# Side-chain changes in a nanobody designed against a Maribacter secreted protein

The target is a putative secreted protein (Por secretion system target) from Maribacter.

Target sequence: MKKIYLLLLIVVSYTVSSQEDKNSFNNSGSEIAEFKLYPNPVSNGLVYITTKNNNEKEVIIYDVFGEIVLTNRINNKNLDVSRLVSGVYVVTVIENEKSTSRKLVVK

Starting nanobody, numbered sequentially along the chain: EVQLVESGGGLVQAGGSLRLSCVASGITVSKSILAWYRQPPGNERDWVATIYRSATLYADSVKGRFTVSRDNAKNTLYLQMNSLEPEDTATYYCWDYKNKIWGQGTLVTVSS

Predicted complex (target, then binder):
């Protein structure tokens, strides 16, 4: 599919925009404060997600086609991605009604 | 029983706009991972956009032109399509990730 190569870079950058839900309003489209996702690339199947508040997080991982390949709810910083094959993914994290998306490279 | 019913498709000139609706029953759209897909004539079904809580995600081909949203009071998912191109011609489906349920689809035809 010809769209594979372009989807990854642009998808990540647009997920931080506040265009998505006008009913919940407009003013809160900000990213999660002090969001970090590491290591990236990941080679041992374990990714750490930390934020300013470190509350419970919902995690959704998409492949290059927009298909959801993993959903998880984590109470700490540990995200197990050992089941993902090598490739490039988009990781979306939701904490306290804020969201952040990042490209993740799995080796 | 989960049902998704799309509407709003039709014939539109290139450069025009349409708003698609997907009325849901059996799920609560505000708590659901919901997506729009489209199937161009003679082709595979392609992902368009996904919405869950505060997060949205768009296919590259529609970024800046399409906006997904929902009205929680009406339990309805929307797709606002602007600056339509002939390549946007497809049957558009809404999708509920948890239950793996598709709607029946609504046809959008964009003429040049």
């Amino acid at each position: 599919m010809k769209k594979i190569y372009l989807l990854l870079l642009i998808v990540v950058s647009y997920t931080v925009s506040s265009q998505e839900d006008k009913n919940s309003f407009n003013n809160s489209g900000s990213e999660i404060a002090e969001f970090k996702l590491y290591p990236n690339p990941v080679s041992n199947g374990l990714v750490y997600i930390t934020t300013k508040n470190n509350n419970e997080k919902e995690v959704i991982i998409y492949d290059v086609f927009g298909e959801i390949v993993l959903t998880n709810r984590i109470n700490n910083k540990n995200l197990d991605v050992s089941r993902l094959v090598s490739g490039v993914y988009v990781v979306t994290v939701i904490e306290n009604e804020k969201s952040t998306s990042r490209k993740l490279v799995v080796k | 029983e989960v049902q998704l019913v799309e509407s709003g498709g039709g014939l539109v000139q290139a450069g025009g706009s349409l708003r698609l609706s997907c009325v849901a029953s059996g799920i609560t759209v505000s708590k659901s991972i919901l997506a729009w897909y489209r199937q161009p004539p003679g082709n595979e079904r392609d992902w368009v956009a996904t919405i869950y809580r505060s997060a949205t995600l768009y296919a590259d081909s529609v970024k800046g032109r399409f906006t997904v949203s929902r009205d929680n009071a009406k339990n309805t998912l929307y797709l606002q399509m602007n600056s339509l191109e002939p390549e946007d011609t497809a049957t558009y489906y809404c999708w509920d990730y948890k239950n793996k349920i598709w709607g029946q689809g609504t046809l959008v035809t964009v003429s040049s």

All structures and binding outcomes here are computed predictions, with no affinity measurements behind them.

Design 1. The starting nanobody is the first template. p.Ser54Thr alters a CDR2 residue that touches target Glu97 and hydrogen-bonds to its backbone and to target Ser99. Predicted binding is essentially unchanged, and the template stays. Threonine keeps a hydroxyl and makes the same contacts in a shifted pose.

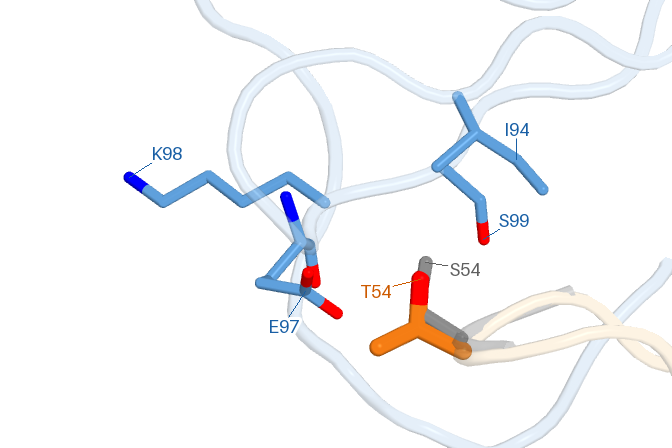
p.Ser54Thr near target Glu97 and Ser99, with the old side chain gray, the new one orange and target residues blue. Here and below, any dashes link polar atoms that lie close in one sampled model; the text counts only contacts that most of the models share.

Design 2. p.Ile51Ala + p.Tyr97Phe alters a CDR2 residue without stable target contacts and a CDR3 ring resting on target Ile68 and Thr71. The modelled interface deteriorates sharply, leaving no reliable pose. Lost support within the nanobody or the missing hydroxyl could be responsible.

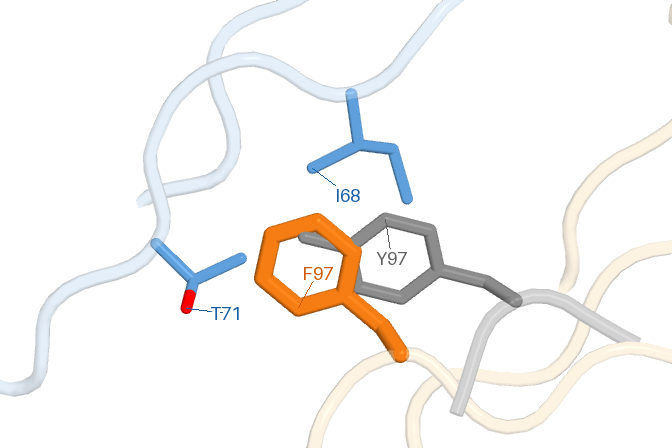
p.Tyr97Phe near target Ile68 and Thr71.

Design 3. p.Tyr97His gives the same contact with target Ile68 and Thr71 a smaller ring. The design scores level with the template and is not adopted. Histidine touches only Ile68, suggesting that the Thr71 contact is dispensable.

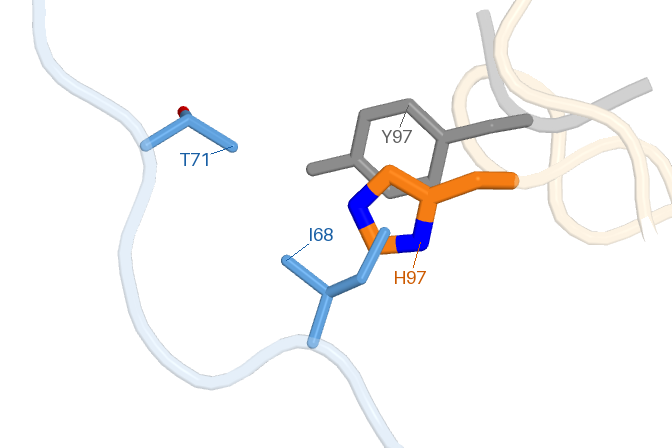
p.Tyr97His near target Ile68 and Thr71.

Design 4. p.Thr50Asp + p.Tyr58Trp changes two CDR2 residues: Thr50 lies against target Tyr62, and Tyr58 grazes target Glu20. A large predicted loss follows, with no dependable placement. Burying a carboxylate against an aromatic ring may be costly, but tryptophan's bulk could also contribute.

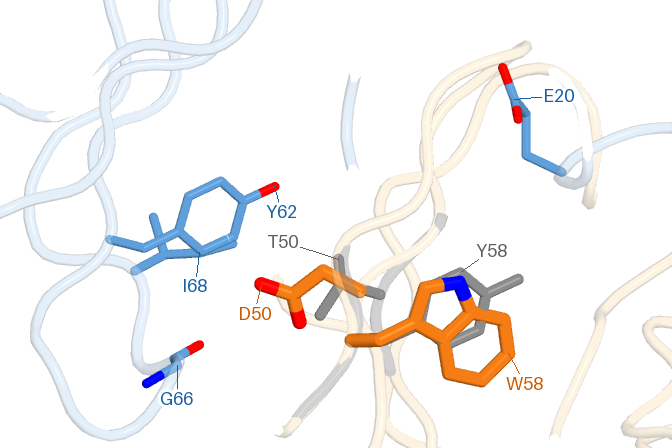
p.Thr50Asp + p.Tyr58Trp laid onto the template's pose, near target Tyr62 and Glu20.

Design 5. p.Tyr58Phe removes the hydroxyl from the residue grazing target Glu20. Predicted binding holds steady, as does the template. Phenylalanine makes no lasting target contact, and nanobody Arg53 loses its salt bridge to target Glu97, so neither interaction appears essential.

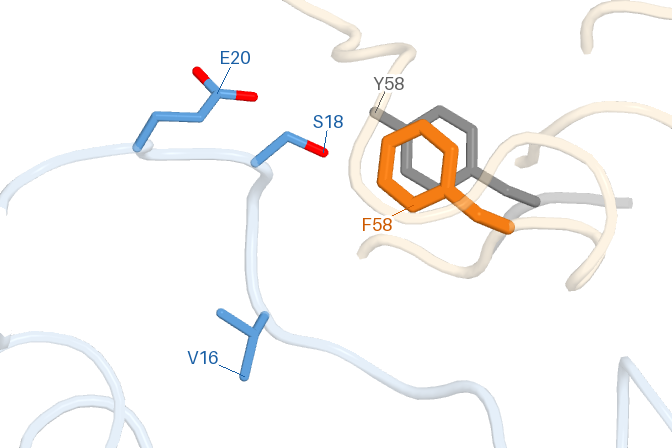
p.Tyr58Phe near target Val16, Ser18 and Glu20.

Design 6. p.Tyr58Thr + p.Tyr97Leu replaces one ring at the edge of target Glu20 and another on target Ile68 and Thr71. The design scores far below the template and cannot be placed with confidence. One or both sites may need more than these side chains supply, but the effects are inseparable.

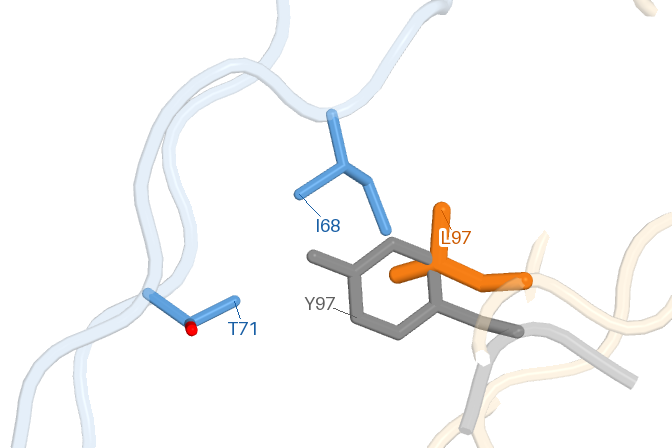
p.Tyr97Leu near target Ile68 and Thr71.

Design 7. p.Arg53Gly removes a CDR2 side chain that touches target Glu58 and Ile94 and forms salt bridges with target Glu58 and Glu97. The change is predicted to weaken binding. Glycine holds no steady contact, and the loss probably reflects the missing charge pairing, perhaps with added loop flexibility.

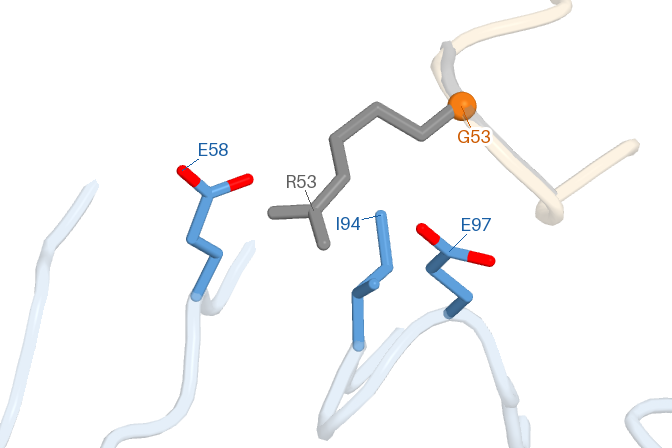
p.Arg53Gly near target Glu58, Ile94 and Glu97.

Design 8. p.Leu57Met lengthens a CDR2 side chain lying against target Tyr62. The modelled interface is about as good as before, and the template stays. Methionine also reaches target Val90, but nanobody Ile33 in CDR1 leaves target Ile68, which may offset the added contact.

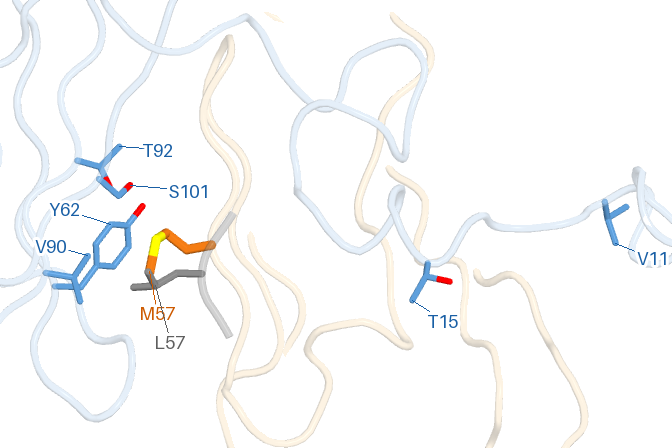
p.Leu57Met near target Tyr62 and Val90.

Design 9. p.Tyr52Arg replaces a CDR2 ring that hydrogen-bonds to target Glu58 and covers it together with target Ile60 and Ile94. Predicted binding falls steeply, and the pose becomes uncertain. Although arginine could pair with glutamate, it probably substitutes poorly for a flat ring over two hydrophobic strand residues.

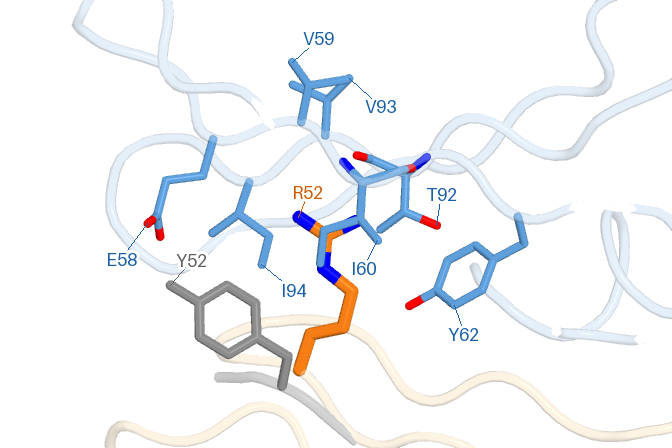
p.Tyr52Arg laid onto the template's pose, near target Glu58, Ile60 and Ile94.

Design 10. p.Arg53Gln + p.Ser54Asp alters the residue bridging target Glu58 and Glu97 and its neighbour, which hydrogen-bonds to target Glu97 and Ser99. The result is a large predicted loss, without a trustworthy pose. Removing a positive charge and adding a negative one plausibly makes the loop repel this acidic patch.

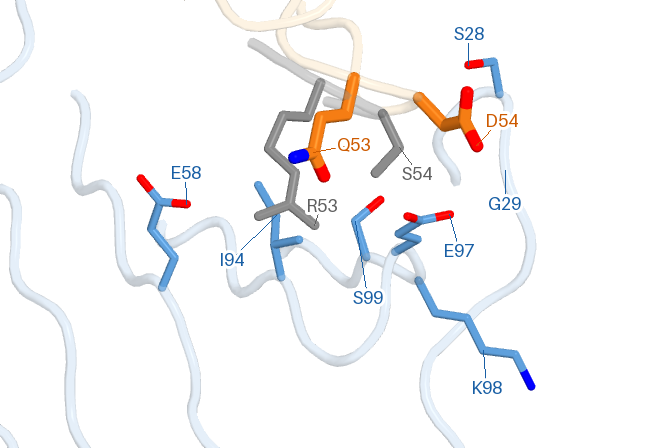
p.Arg53Gln + p.Ser54Asp near target Glu58, Glu97 and Ser99.

Design 11. p.Tyr58Leu puts an aliphatic side chain where tyrosine brushes target Glu20. The design scores alongside the template and is set aside. Leucine has no persistent target contact, and its tolerance suggests that this position needs no ring.

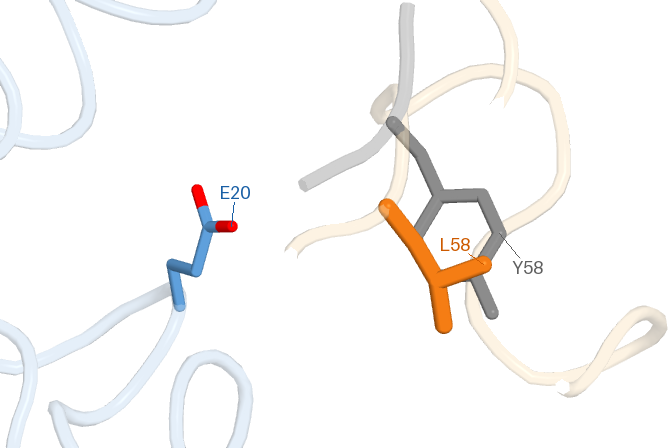
p.Tyr58Leu near target Glu20.

Design 12. p.Leu57Tyr introduces a ring where leucine meets target Tyr62. The modelled interface deteriorates severely, and no convincing pose remains. Since methionine is tolerated, the site probably accepts aliphatic chains but cannot accommodate this broad, rigid, polar-tipped group.

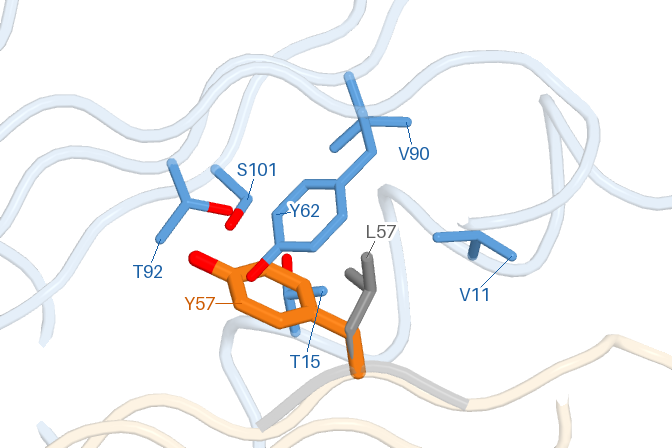
p.Leu57Tyr laid onto the template's pose, near target Tyr62 and Val90.

Design 13. p.Arg53Lys + p.Tyr58His changes the residue contacting target Glu58, Ile94 and Glu97 and the one grazing target Glu20. The pair is predicted to strengthen binding and becomes the template. Lys53 retains only the Glu58 pairing and sits near the like charge of target Arg73, while His58 has no stable target contact. The pose shifts, and nanobody Tyr97 leaves target Thr71. These contacts do not explain the gain, and neither change can be credited alone.

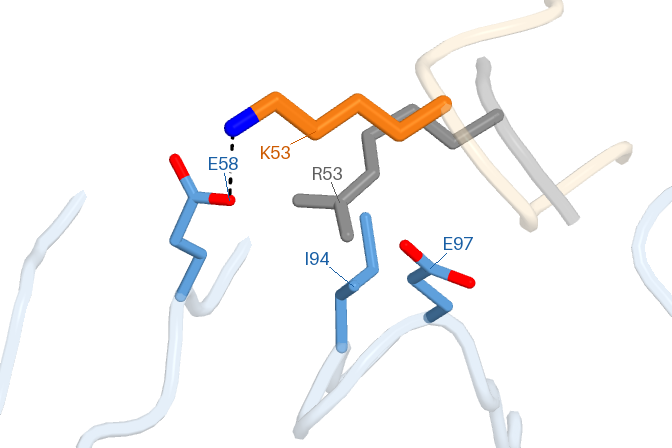
p.Arg53Lys near target Glu58, Ile94 and Glu97.

Design 14. p.Ala55Val + p.Tyr97His alters the CDR2 alanine touching target Ile94 and the tyrosine on target Ile68. The design scores far below the new template, with its placement unresolved. Histidine was tolerated on the earlier template, so crowding by valine is the likelier cause, though unproven.

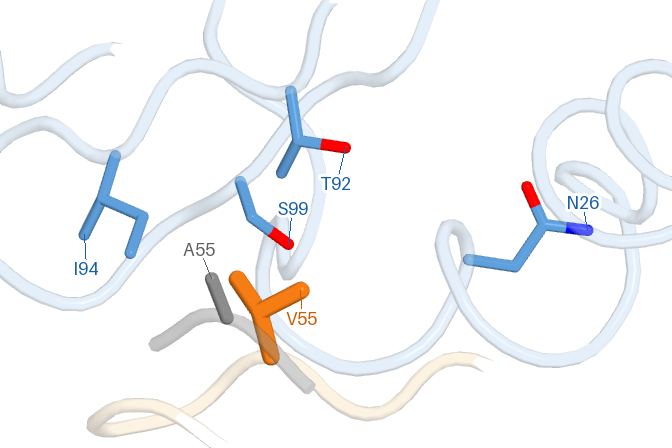
p.Ala55Val near target Thr92, Ile94 and Ser99.

Design 15. p.Lys53Val + p.Ser54Asn replaces the lysine paired with target Glu58 and the serine bonded to target Glu97 and Ser99. Predicted binding weakens greatly, and no reliable pose emerges. Losing the positive charge is a plausible cause, as in design 7, although asparagine may also fit poorly.

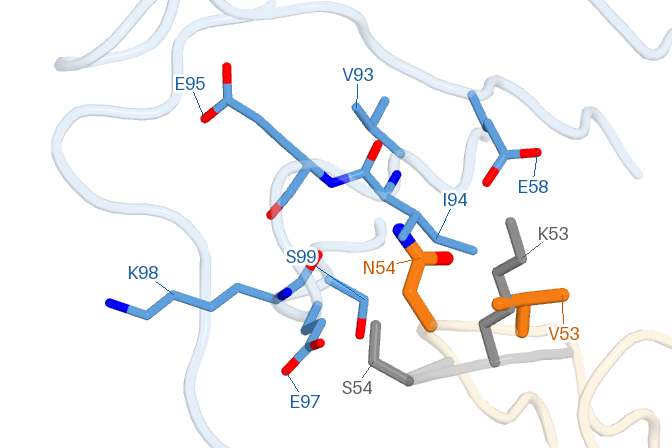
p.Lys53Val + p.Ser54Asn laid onto the template's pose, near target Glu58, Glu97 and Ser99.

Design 16. p.Ala55Val + p.His58Tyr enlarges the residue against target Ile94 and restores tyrosine where histidine has no steady contact. There is a large predicted loss, and the model finds no credible arrangement. Valine is shared with design 14, again suggesting limited room at position 55, but the reversion may also cost something.

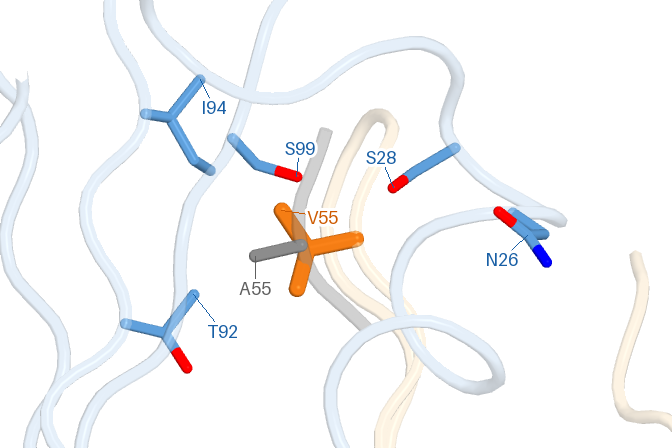
p.Ala55Val near target Asn26, Thr92 and Ile94.

Design 17. p.Ser54Val makes a nonpolar residue of the serine that touches target Glu97 and hydrogen-bonds to its backbone and to target Ser99. The modelled interface improves, and this design becomes the template. In a shifted pose, valine gives up both hydrogen bonds and nestles against target Glu97 and Lys98. Similarly shaped threonine brought no gain on the earlier template, so nonpolar contact with the carbon portions of these residues may be what helps.

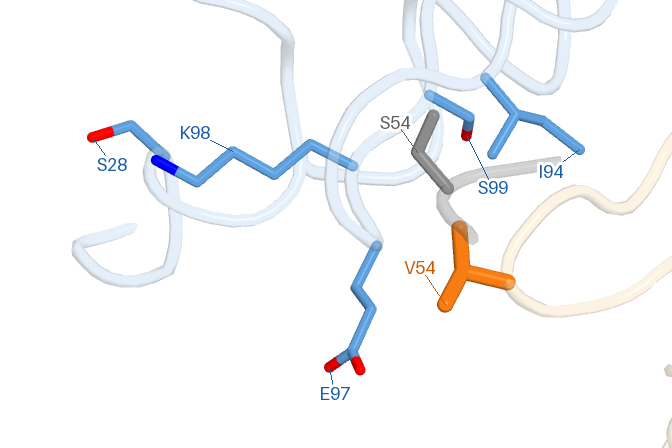
p.Ser54Val near target Glu97, Lys98 and Ser99.

Design 18. p.Thr50Val swaps a hydroxyl for a methyl group against target Tyr62. The change is predicted to weaken binding substantially. Valine still touches Tyr62, but the pose moves and nanobody Ile33 loses a contact with target Ile60. The hydroxyl may help position the loop, although the contacts do not explain so large a loss.

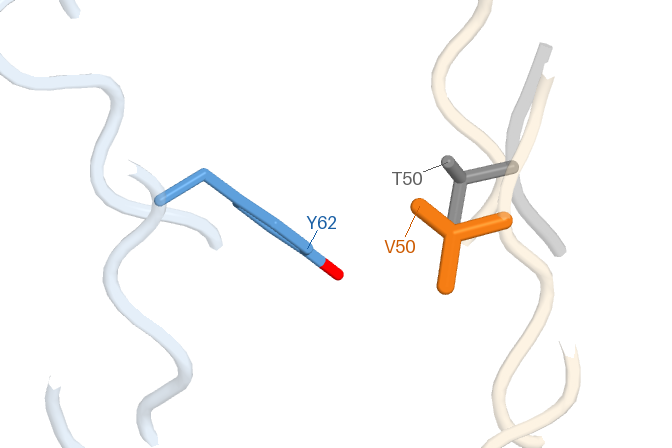
p.Thr50Val near target Tyr62.

Design 19. p.Thr50Asp + p.Val54Leu adds a charge beside target Tyr62 and enlarges the residue against target Glu97 and Lys98. The design scores far below the template and has no well-defined pose. Aspartate is suspect, since it also appears in design 4 and even valine is poorly tolerated there, but leucine may be too large as well.

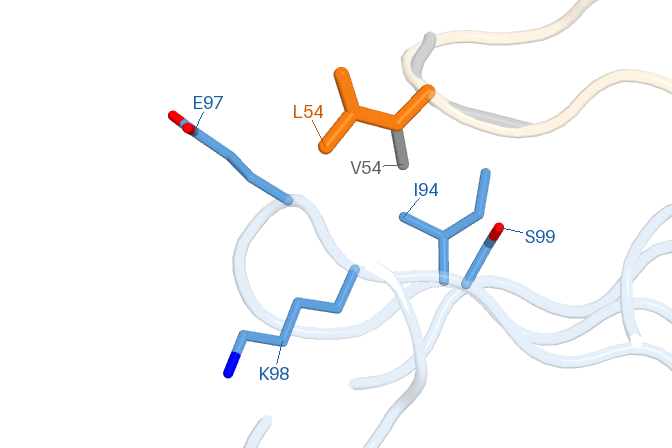
p.Val54Leu laid onto the template's pose, near target Glu97 and Lys98.

The best design overall is design 17, carrying p.Arg53Lys + p.Ser54Val + p.Tyr58His. Its predicted binding is far better than that of the starting nanobody, and its interface is modelled with moderate confidence.

Final sequence: EVQLVESGGGLVQAGGSLRLSCVASGITVSKSILAWYRQPPGNERDWVATIYKVATLHADSVKGRFTVSRDNAKNTLYLQMNSLEPEDTATYYCWDYKNKIWGQGTLVTVSS

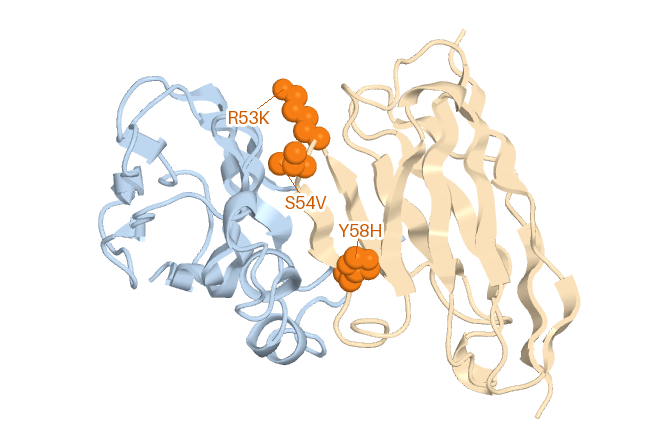
The final complex, with the target pale blue, the nanobody pale orange and side chains that differ from the start as orange spheres.

The predictions favor a binder that covers the target's hydrophobic strand residues and pairs with target Glu58, mainly through CDR2. On the nanobody, they favor Tyr52 over target Glu58, Ile60 and Ile94, a positive charge at 53, and compact, nonpolar Val54 against target Glu97 and Lys98. Target Tyr62 is best met by threonine at 50 and leucine or methionine at 57, and target Ile94 probably by small Ala55.

Outside CDR2, nanobody Tyr97 rests on target Ile68 and Thr71, with histidine tolerated on the starting template. Nanobody Ile33 meets target Ile60 and Ile68, framework Trp47 meets target Phe65 and Gly66, and framework Asp60 meets target Tyr14, although none of these three is varied. Nanobody position 58 makes little contact and accepts several side chains.

The predictions argue against valine at nanobody position 50, arginine at 52, glycine at 53 and tyrosine at 57. Aspartate at 50 or 54 and valine at 55 also look unfavorable, though that evidence comes only from paired changes.